User: A methionine at the very start of the target chain sits amid a site formed largely of strands. The target is a DUF4265 domain-containing protein from Pedobacter, and the design is a 92-residue minibinder.

Target: MIELTYFVEGSSEPEVYQVIQFNPGEPWQLVNGDEVIGTLDNEYGLWNLRSWVAVPDGLATGIGRLIENQHFNKLPALISRRWSAYIQQVVMISDAEYLVICVEGIDLERFEKVFSGSIAELVKDEWKIRFRVYDALMGNDFEVLVN

Starting binder: SELERRERAVEELMERVEDELMRVLGSSEYTGQELLERVLAMFARHGVEGPLLRLIVASQVAPDAELTPVEVRRQIVIFTAFARHYVIRRLN

In silico complex, binder last:
Amino acid sequence: MIELTYFVEGSSEPEVYQVIQFNPGEPWQLVNGDEVIGTLDNEYGLWNLRSWVAVPDGLATGIGRLIENQHFNKLPALISRRWSAYIQQVVMISDAEYLVICVEGIDLERFEKVFSGSIAELVKDEWKIRFRVYDALMGNDFEVLVN
Amino acid sequence: SELERRERAVEELMERVEDELMRVLGSSEYTGQELLERVLAMFARHGVEGPLLRLIVASQVAPDAELTPVEVRRQIVIFTAFARHYVIRRLN
């Protein structure tokens, strides 16, 4: 699942939307407050928004640009590929928080040194990002902060 | 700051909720749907609830999946991480 926050451009009206893609390739769900109010998808490079309520002009284009510019959307795959012998799952909680779950038989203390030493090389974003890494049985964990 | 104090309070609450979920559920087998409902009920008892929260955590488990105790503990961690994020975002 991927969740993004979009702030509407406008100095006097702080309108905020969320867009959520539950599964890869599915339409994005458009959220305002705690309610799903529509969907957003891409057809032939054009972002199409369908909303049950009135929305600001240009919302589809603005959110589409946000989605297209996200480097963190690639981070779970990059982590999994970089440590494919160690990691069974990477869960993106948000653009600033990731859970990493190791395969069975991994020495978590040794992996902590390896992961902590290298994870910053994969992060292209400039904000603080938290990684929480768990052993396969969920009994032990460590945390790494980047930026 | 006040926001930092409120965020820390949410972190501490969700830690306690996760520990309770592990104690009550973490040694049992459940389907994805059974686990989801029990976890959401525990969140609600602690004032953590909402229709968007349900959609978010429901997306993280297949309802018909048959979960081993290890998989149950893993899902508890994932669900509580999403719930924590949900609550913190609503503080802002």

How do they meet?

Model: Binder helix 3 lies against target Met1, Ile20, Phe22 and Val31. Helix 4 also reaches Met1 and covers a hydrophobic stretch including target Val91, Ile93, Leu99 and Met138. All structures and binding effects here are computed predictions, not experimental findings. Each variant is built on the reference, the best design so far, and substitutions always refer to the binder.

User: How does Leu52Arg/Val77Trp/Ala81Val alter the interaction?

Model: The predicted interaction is greatly diminished. In the reference, binder Leu52 rests on target Ile20, Val31 and Asp34, Val77 on target Tyr134 and Met138, and Ala81 on target Ile93 and Leu99. The variant cannot be placed reliably, so it is only an inference that these mostly nonpolar patches reject the added charge or bulk.

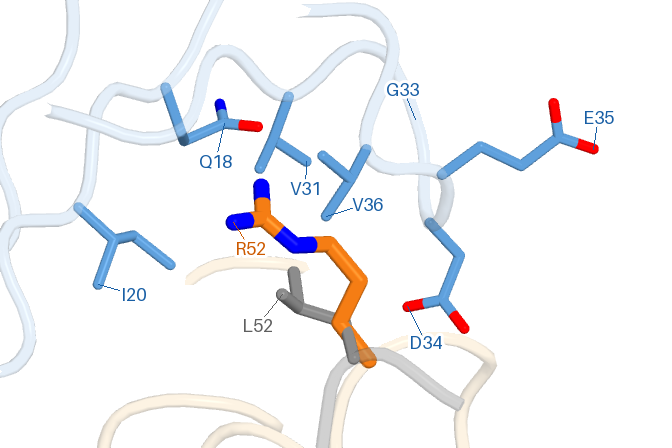
Leu52Arg laid onto the starting pose, with the old side chain gray, the new one orange and target residues, including Ile20, Val31 and Asp34, blue. Each close-up shows one of several predicted models, with close polar atoms joined by dashes; the text follows the consensus of the predictions, so the two can differ.

User: How does Pro63Asp/Val70Ala/Phe82Lys compare with the reference?

Model: It probably underperforms. Binder Lys82 keeps target Met1 and Ile93 but loses Val91, and Ala70 now only grazes target Leu137. Position 63 makes no lasting contact either way, so thinner hydrophobic packing is the likely cost.

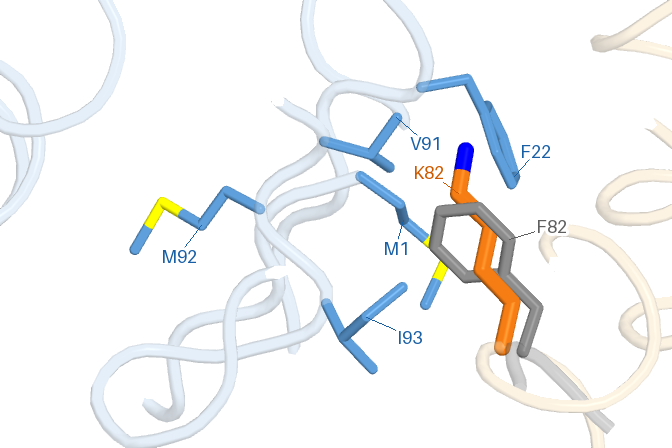
Phe82Lys beside target Met1, Val91 and Ile93.

User: Does Pro51Arg/Arg74Lys/His85Tyr improve binding?

Model: Yes, predicted binding improves greatly, and this becomes the reference. Binder Tyr85 keeps the histidine's packing against target Ile93 and Ser94, while its longer side chain reaches Met1 and hydrogen-bonds to Glu3. Where proline only brushes target Asp34, Arg51 makes a backbone hydrogen bond to it, plus a salt bridge with target Glu35. Lys74 shifts a hydrogen bond from target Gln88 to Gln89. This variant alone cannot apportion the credit.

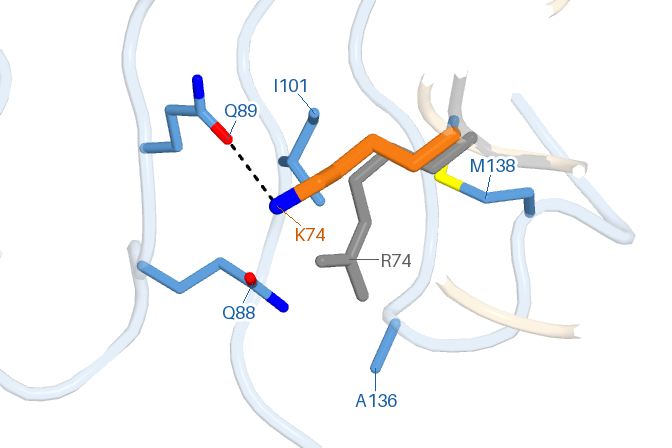
Arg74Lys beside target Gln88, Gln89, Ile101 and Met138.

User: What does Met42Val/Val57Leu/Asn92Gln do to affinity?

Model: It raises predicted affinity, and all three substitutions carry forward into the new reference. None of these positions touches the target consistently, before or after, so the contacts do not explain the gain.

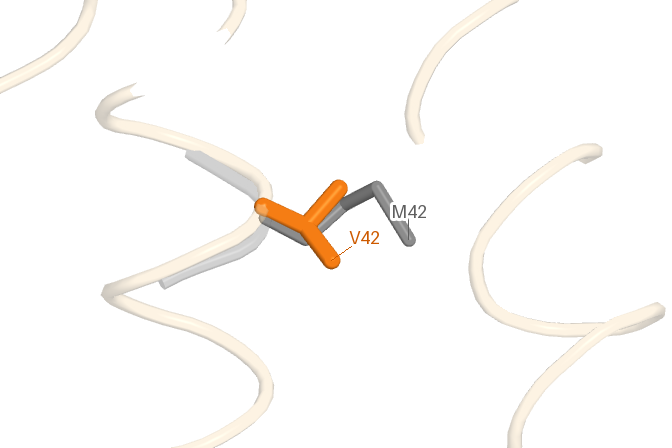
Met42Val, with no target residue close enough to draw.

User: What happens to the interaction with Leu52Phe/Leu55Asp/Ser59Thr?

Model: It is predicted to weaken sharply. Binder Phe52 meets target Val36 instead of Ile20, Val31 and Asp34, and neighbouring Arg51 loses its bonds. Asp55 scarcely reaches target Phe22, where leucine packs, and Thr59 drops a backbone hydrogen bond to target Asn23. A bulky ring and a carboxylate may both suit this nonpolar patch poorly.

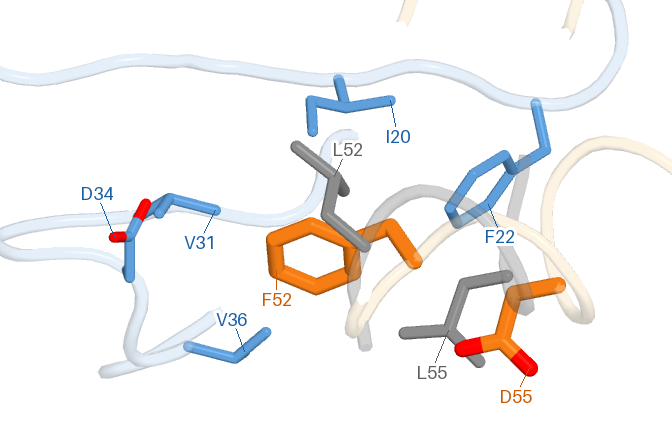
Leu52Phe and Leu55Asp near target Ile20, Phe22, Val31 and Val36.

User: How does Gly50His/Ala81Val/Tyr85Phe measure up?

Model: It probably falls far below the reference. Binder Phe85 lacks the hydroxyl that bonds to target Glu3 and also loses Met1. His50 gains a hydrogen bond to target Asp34, but binder Arg51 and Leu52 lose their backbone bonds to it. Val81 keeps alanine's packing partners, so the lost polar contacts are plausible causes.

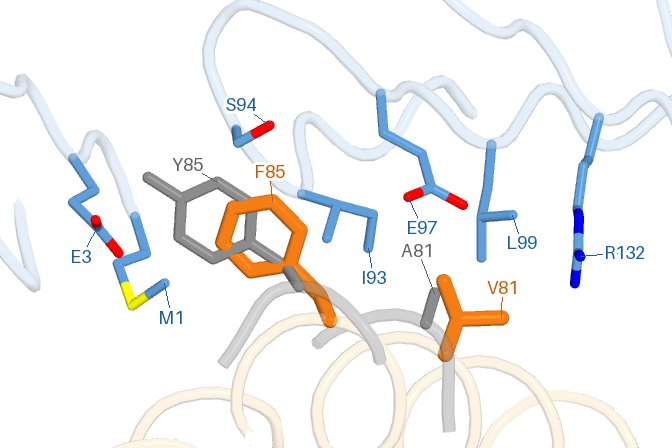
Tyr85Phe and Ala81Val near target Met1, Glu3, Ile93 and Leu99.

User: Is binding better with Ser28Arg/Val77Gly/Ala81Pro?

Model: No, modelled binding declines steeply. Binder Gly77 gives up valine's packing on target Tyr134 and Met138, and binder Arg73 loses its hold nearby. Pro81 still meets target Ile93 and Leu99, but proline and glycine both tend to destabilize helices and may unsettle helix 4. Position 28 has no stable contact in either design.

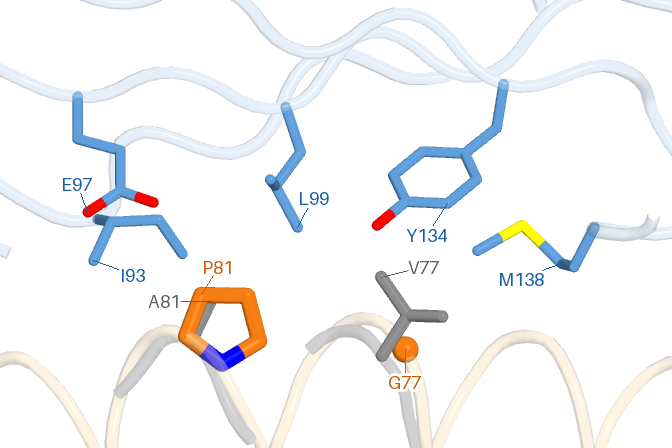
Ala81Pro and Val77Gly near target Ile93, Leu99, Tyr134 and Met138.

User: How does affinity respond to Arg51Pro/Leu55Gln/Tyr85His?

Model: It is expected to drop a long way. Binder His85 loses target Met1 and Glu3, Gln55 loses target Val36, and Pro51 cannot form the salt bridge with target Glu35. Both contact helices give something up, so no single substitution can be blamed.

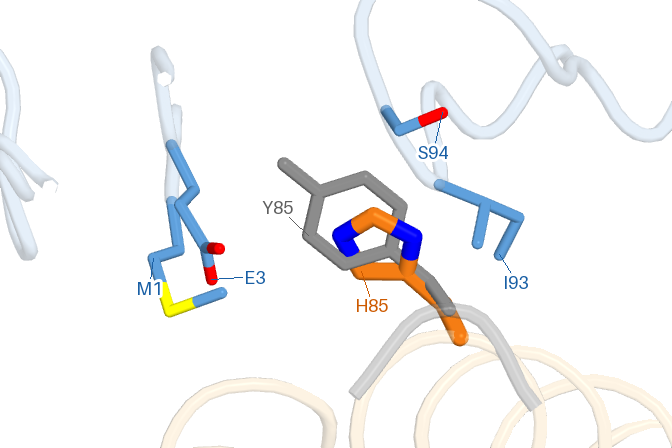
Tyr85His beside target Met1, Glu3, Ile93 and Ser94.

User: How does Leu52Val/Gln60Trp/Phe82Trp change the interaction?

Model: The computed interaction is much diminished. The shorter binder Val52 no longer reaches target Ile20 or Val31. Trp60 trades a hydrogen bond with target Asn23 for packing on Met1 and Val91, while Trp82 loses Val91 and bonds to the target's Ile93 backbone. Binder Tyr85 also loses its bond to target Glu3, suggesting that the large rings disturb the fit.

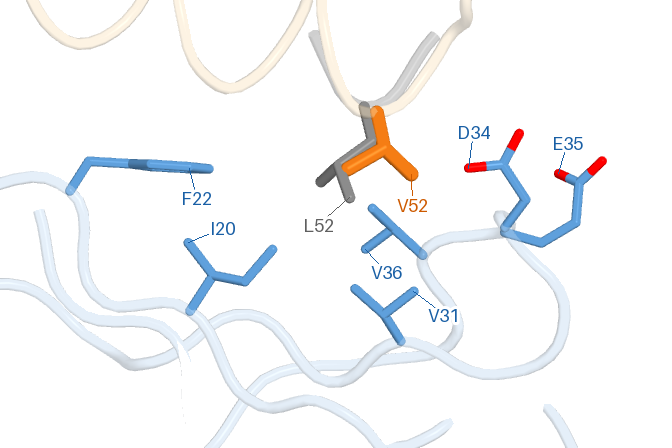
Leu52Val beside target Ile20, Val31 and Asp34.

User: Where does Ile56Phe/Ser59Met/Arg84Trp stand against the reference?

Model: It probably does worse. Binder Phe56 adds packing on target Ile20, but Met59 loses the backbone bond to target Asn23. Trp84 rests on target Arg130 and forfeits arginine's salt bridge with target Glu97, while binder Glu11 loses its bridge to Arg130. The extra packing apparently fails to repay these losses.

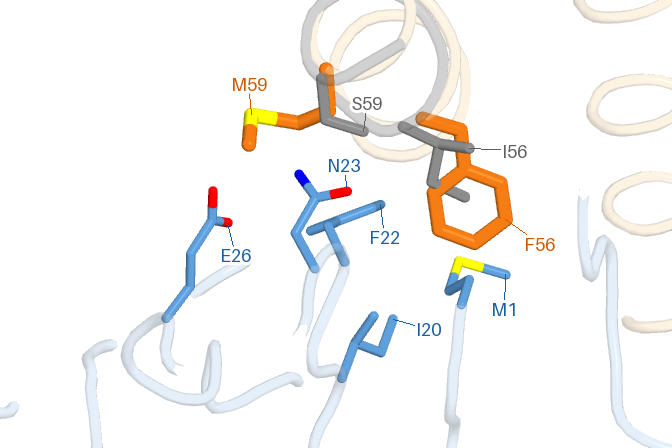
Ile56Phe and Ser59Met near target Met1, Ile20, Phe22 and Asn23.

User: Does Lys74Arg/Arg84Val/Tyr85His bind more tightly?

Model: No, predicted binding is far weaker. Binder Val84 has no lasting contact to replace the bridge with target Glu97, and His85 again loses target Met1 and Glu3. Arg74 exchanges target Gln89 for the backbone of Ala136 and keeps its packing, making the other two substitutions likelier causes.

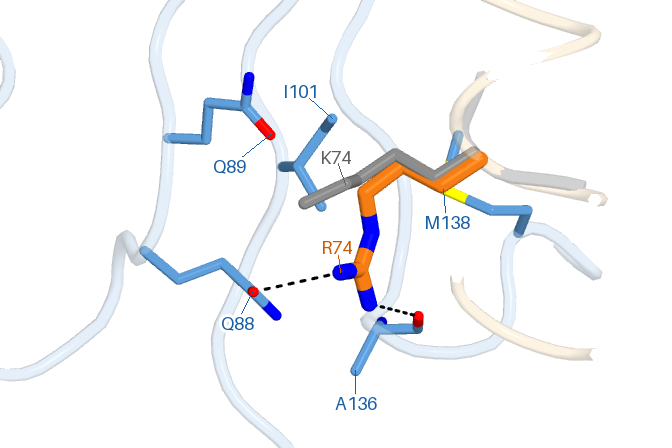
Lys74Arg beside target Gln88, Gln89 and Ala136.

User: What is the effect of Glu11Val/Gly50Asp/Arg51Gly on affinity?

Model: It greatly reduces modelled affinity. Binder Val11 loses the salt bridge with target Arg130, and Gly51 the one with target Glu35. Asp50 puts a negative charge beside target Asp34, and repulsion may be why binder Leu52 slips off that residue and target Val31.

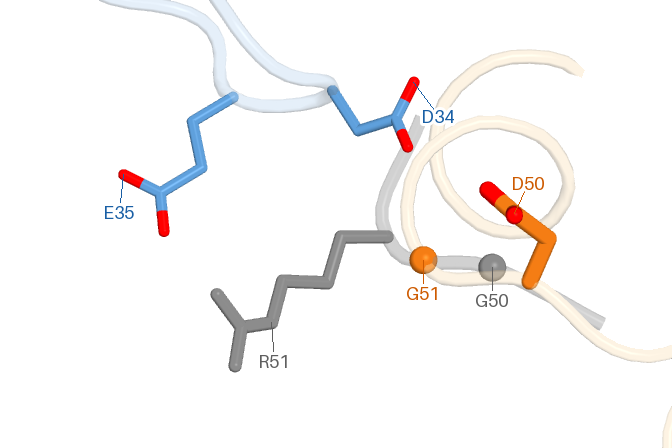
Arg51Gly and Gly50Asp near target Asp34 and Glu35.

User: How is the interaction affected by Met14Leu/Arg45Ala/Lys74Arg?

Model: It is predicted to be essentially unaltered, so the reference stays. Binder positions 14 and 45 make no regular target contact. Arg74 loses the bond to target Gln89 but keeps Gln88, Ile101 and Met138, suggesting that either long, basic side chain serves.

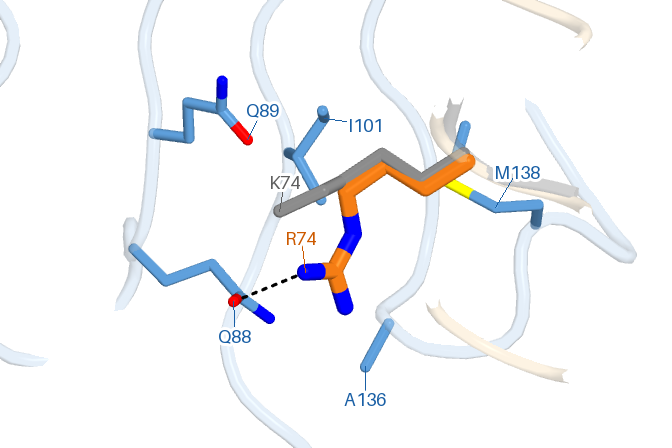
Lys74Arg beside target Gln88, Ile101 and Met138.

User: How does Arg51Pro/Lys74Arg/Gln92Asn fare?

Model: It probably matches the reference, which is retained. Binder Pro51 packs against target Asp34 and Glu35 without arginine's bonds, Arg74 again swaps target Gln89 for Ala136, and position 92 stays out of contact. Since undoing the earlier substitutions at 51 and 74 costs little, their companion His85Tyr is the likeliest source of that large gain.

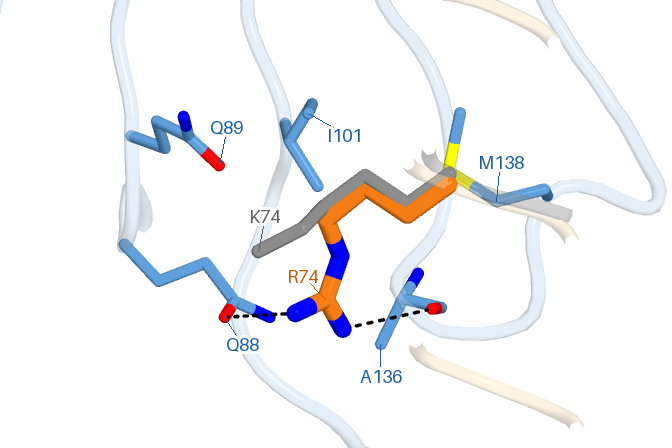
Lys74Arg near target Gln88, Gln89, Ala136 and Met138.

User: Is Leu52Phe/Lys74Arg/Arg84Glu an improvement in binding?

Model: No, computed binding declines greatly. Binder Phe52 loses target Ile20 and the backbone bond with Asp34. Glu84 pairs with target Arg130 instead of Glu97, and binder Glu11 loses its own bridge to Arg130. Arg74 keeps its packing and is tolerated elsewhere, which points to positions 52 and 84.

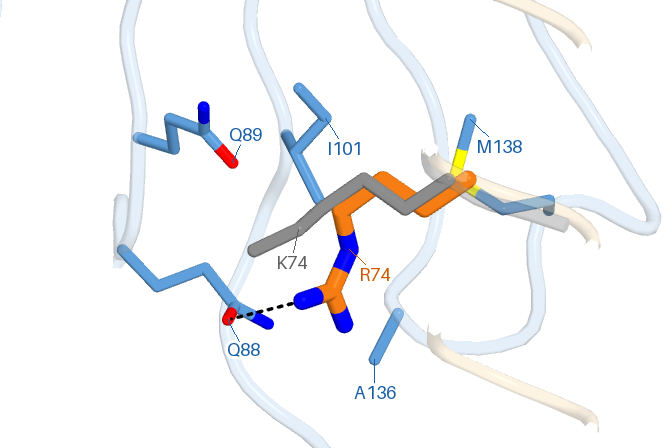
Lys74Arg near target Gln88, Gln89 and Ile101.

User: What does Arg84Glu/Tyr85His/Tyr86Phe do to affinity?

Model: It sharply reduces expected affinity. Binder Glu84 bridges to target Arg130 but faces the like charge of Glu97, arginine's partner. His85 loses target Met1 and Glu3, and Phe86 lacks the hydroxyl that bonds to target Asp34. Each could contribute.

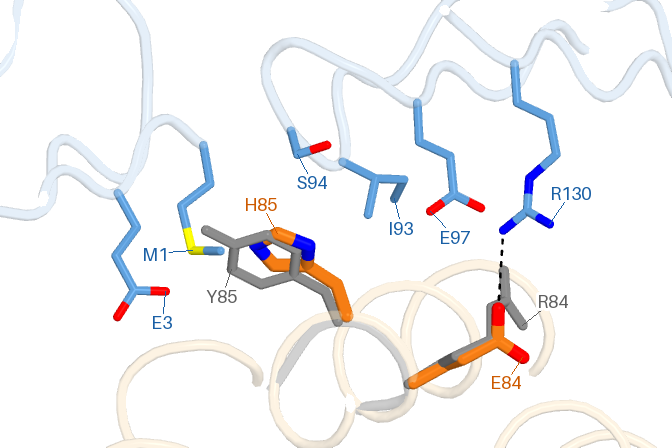
Tyr85His and Arg84Glu near target Met1, Glu3, Glu97 and Arg130.

User: Which design is best overall?

Model: The one carrying Met42Val/Pro51Arg/Val57Leu/Arg74Lys/His85Tyr/Asn92Gln. It is predicted to bind far better than the start, with a confidently modelled interface.

Final binder: SELERRERAVEELMERVEDELMRVLGSSEYTGQELLERVLAVFARHGVEGRLLRLILASQVAPDAELTPVEVRKQIVIFTAFARYYVIRRLQ

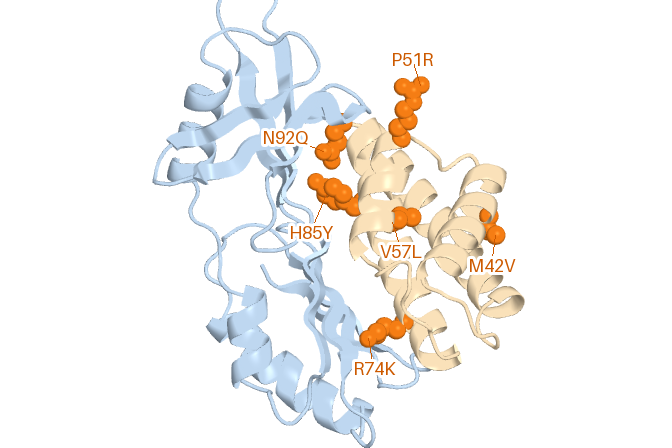
The final complex, with the target pale blue, the binder pale orange and side chains that differ from the start as orange spheres.

User: What does this target want from a binder?

Model: The predictions favor a hydrophobic centre edged with specific polar contacts, though grouped substitutions leave individual roles inferred. On binder helix 4, they favor tyrosine at 85, spanning target Met1, Ile93 and Ser94 and bonding to Glu3; every variant replacing it fares far worse. Nonpolar Val70, Val77, Ala81 and Phe82 supply the binder's packing, while its Arg84 and Tyr86 meet target Glu97 and Asp34.

On binder helix 3, they favor leucine at 52 for target Ile20 and Val31, and Leu55, Ile56 and Ser59 around target Phe22. Binder position 51 appears to accept arginine or proline, and 74 lysine or arginine.

They disfavor resizing binder Leu52, putting charges on the hydrophobic patches, placing acids beside target Asp34 or Glu97, and introducing glycine or proline in the middle of helix 4.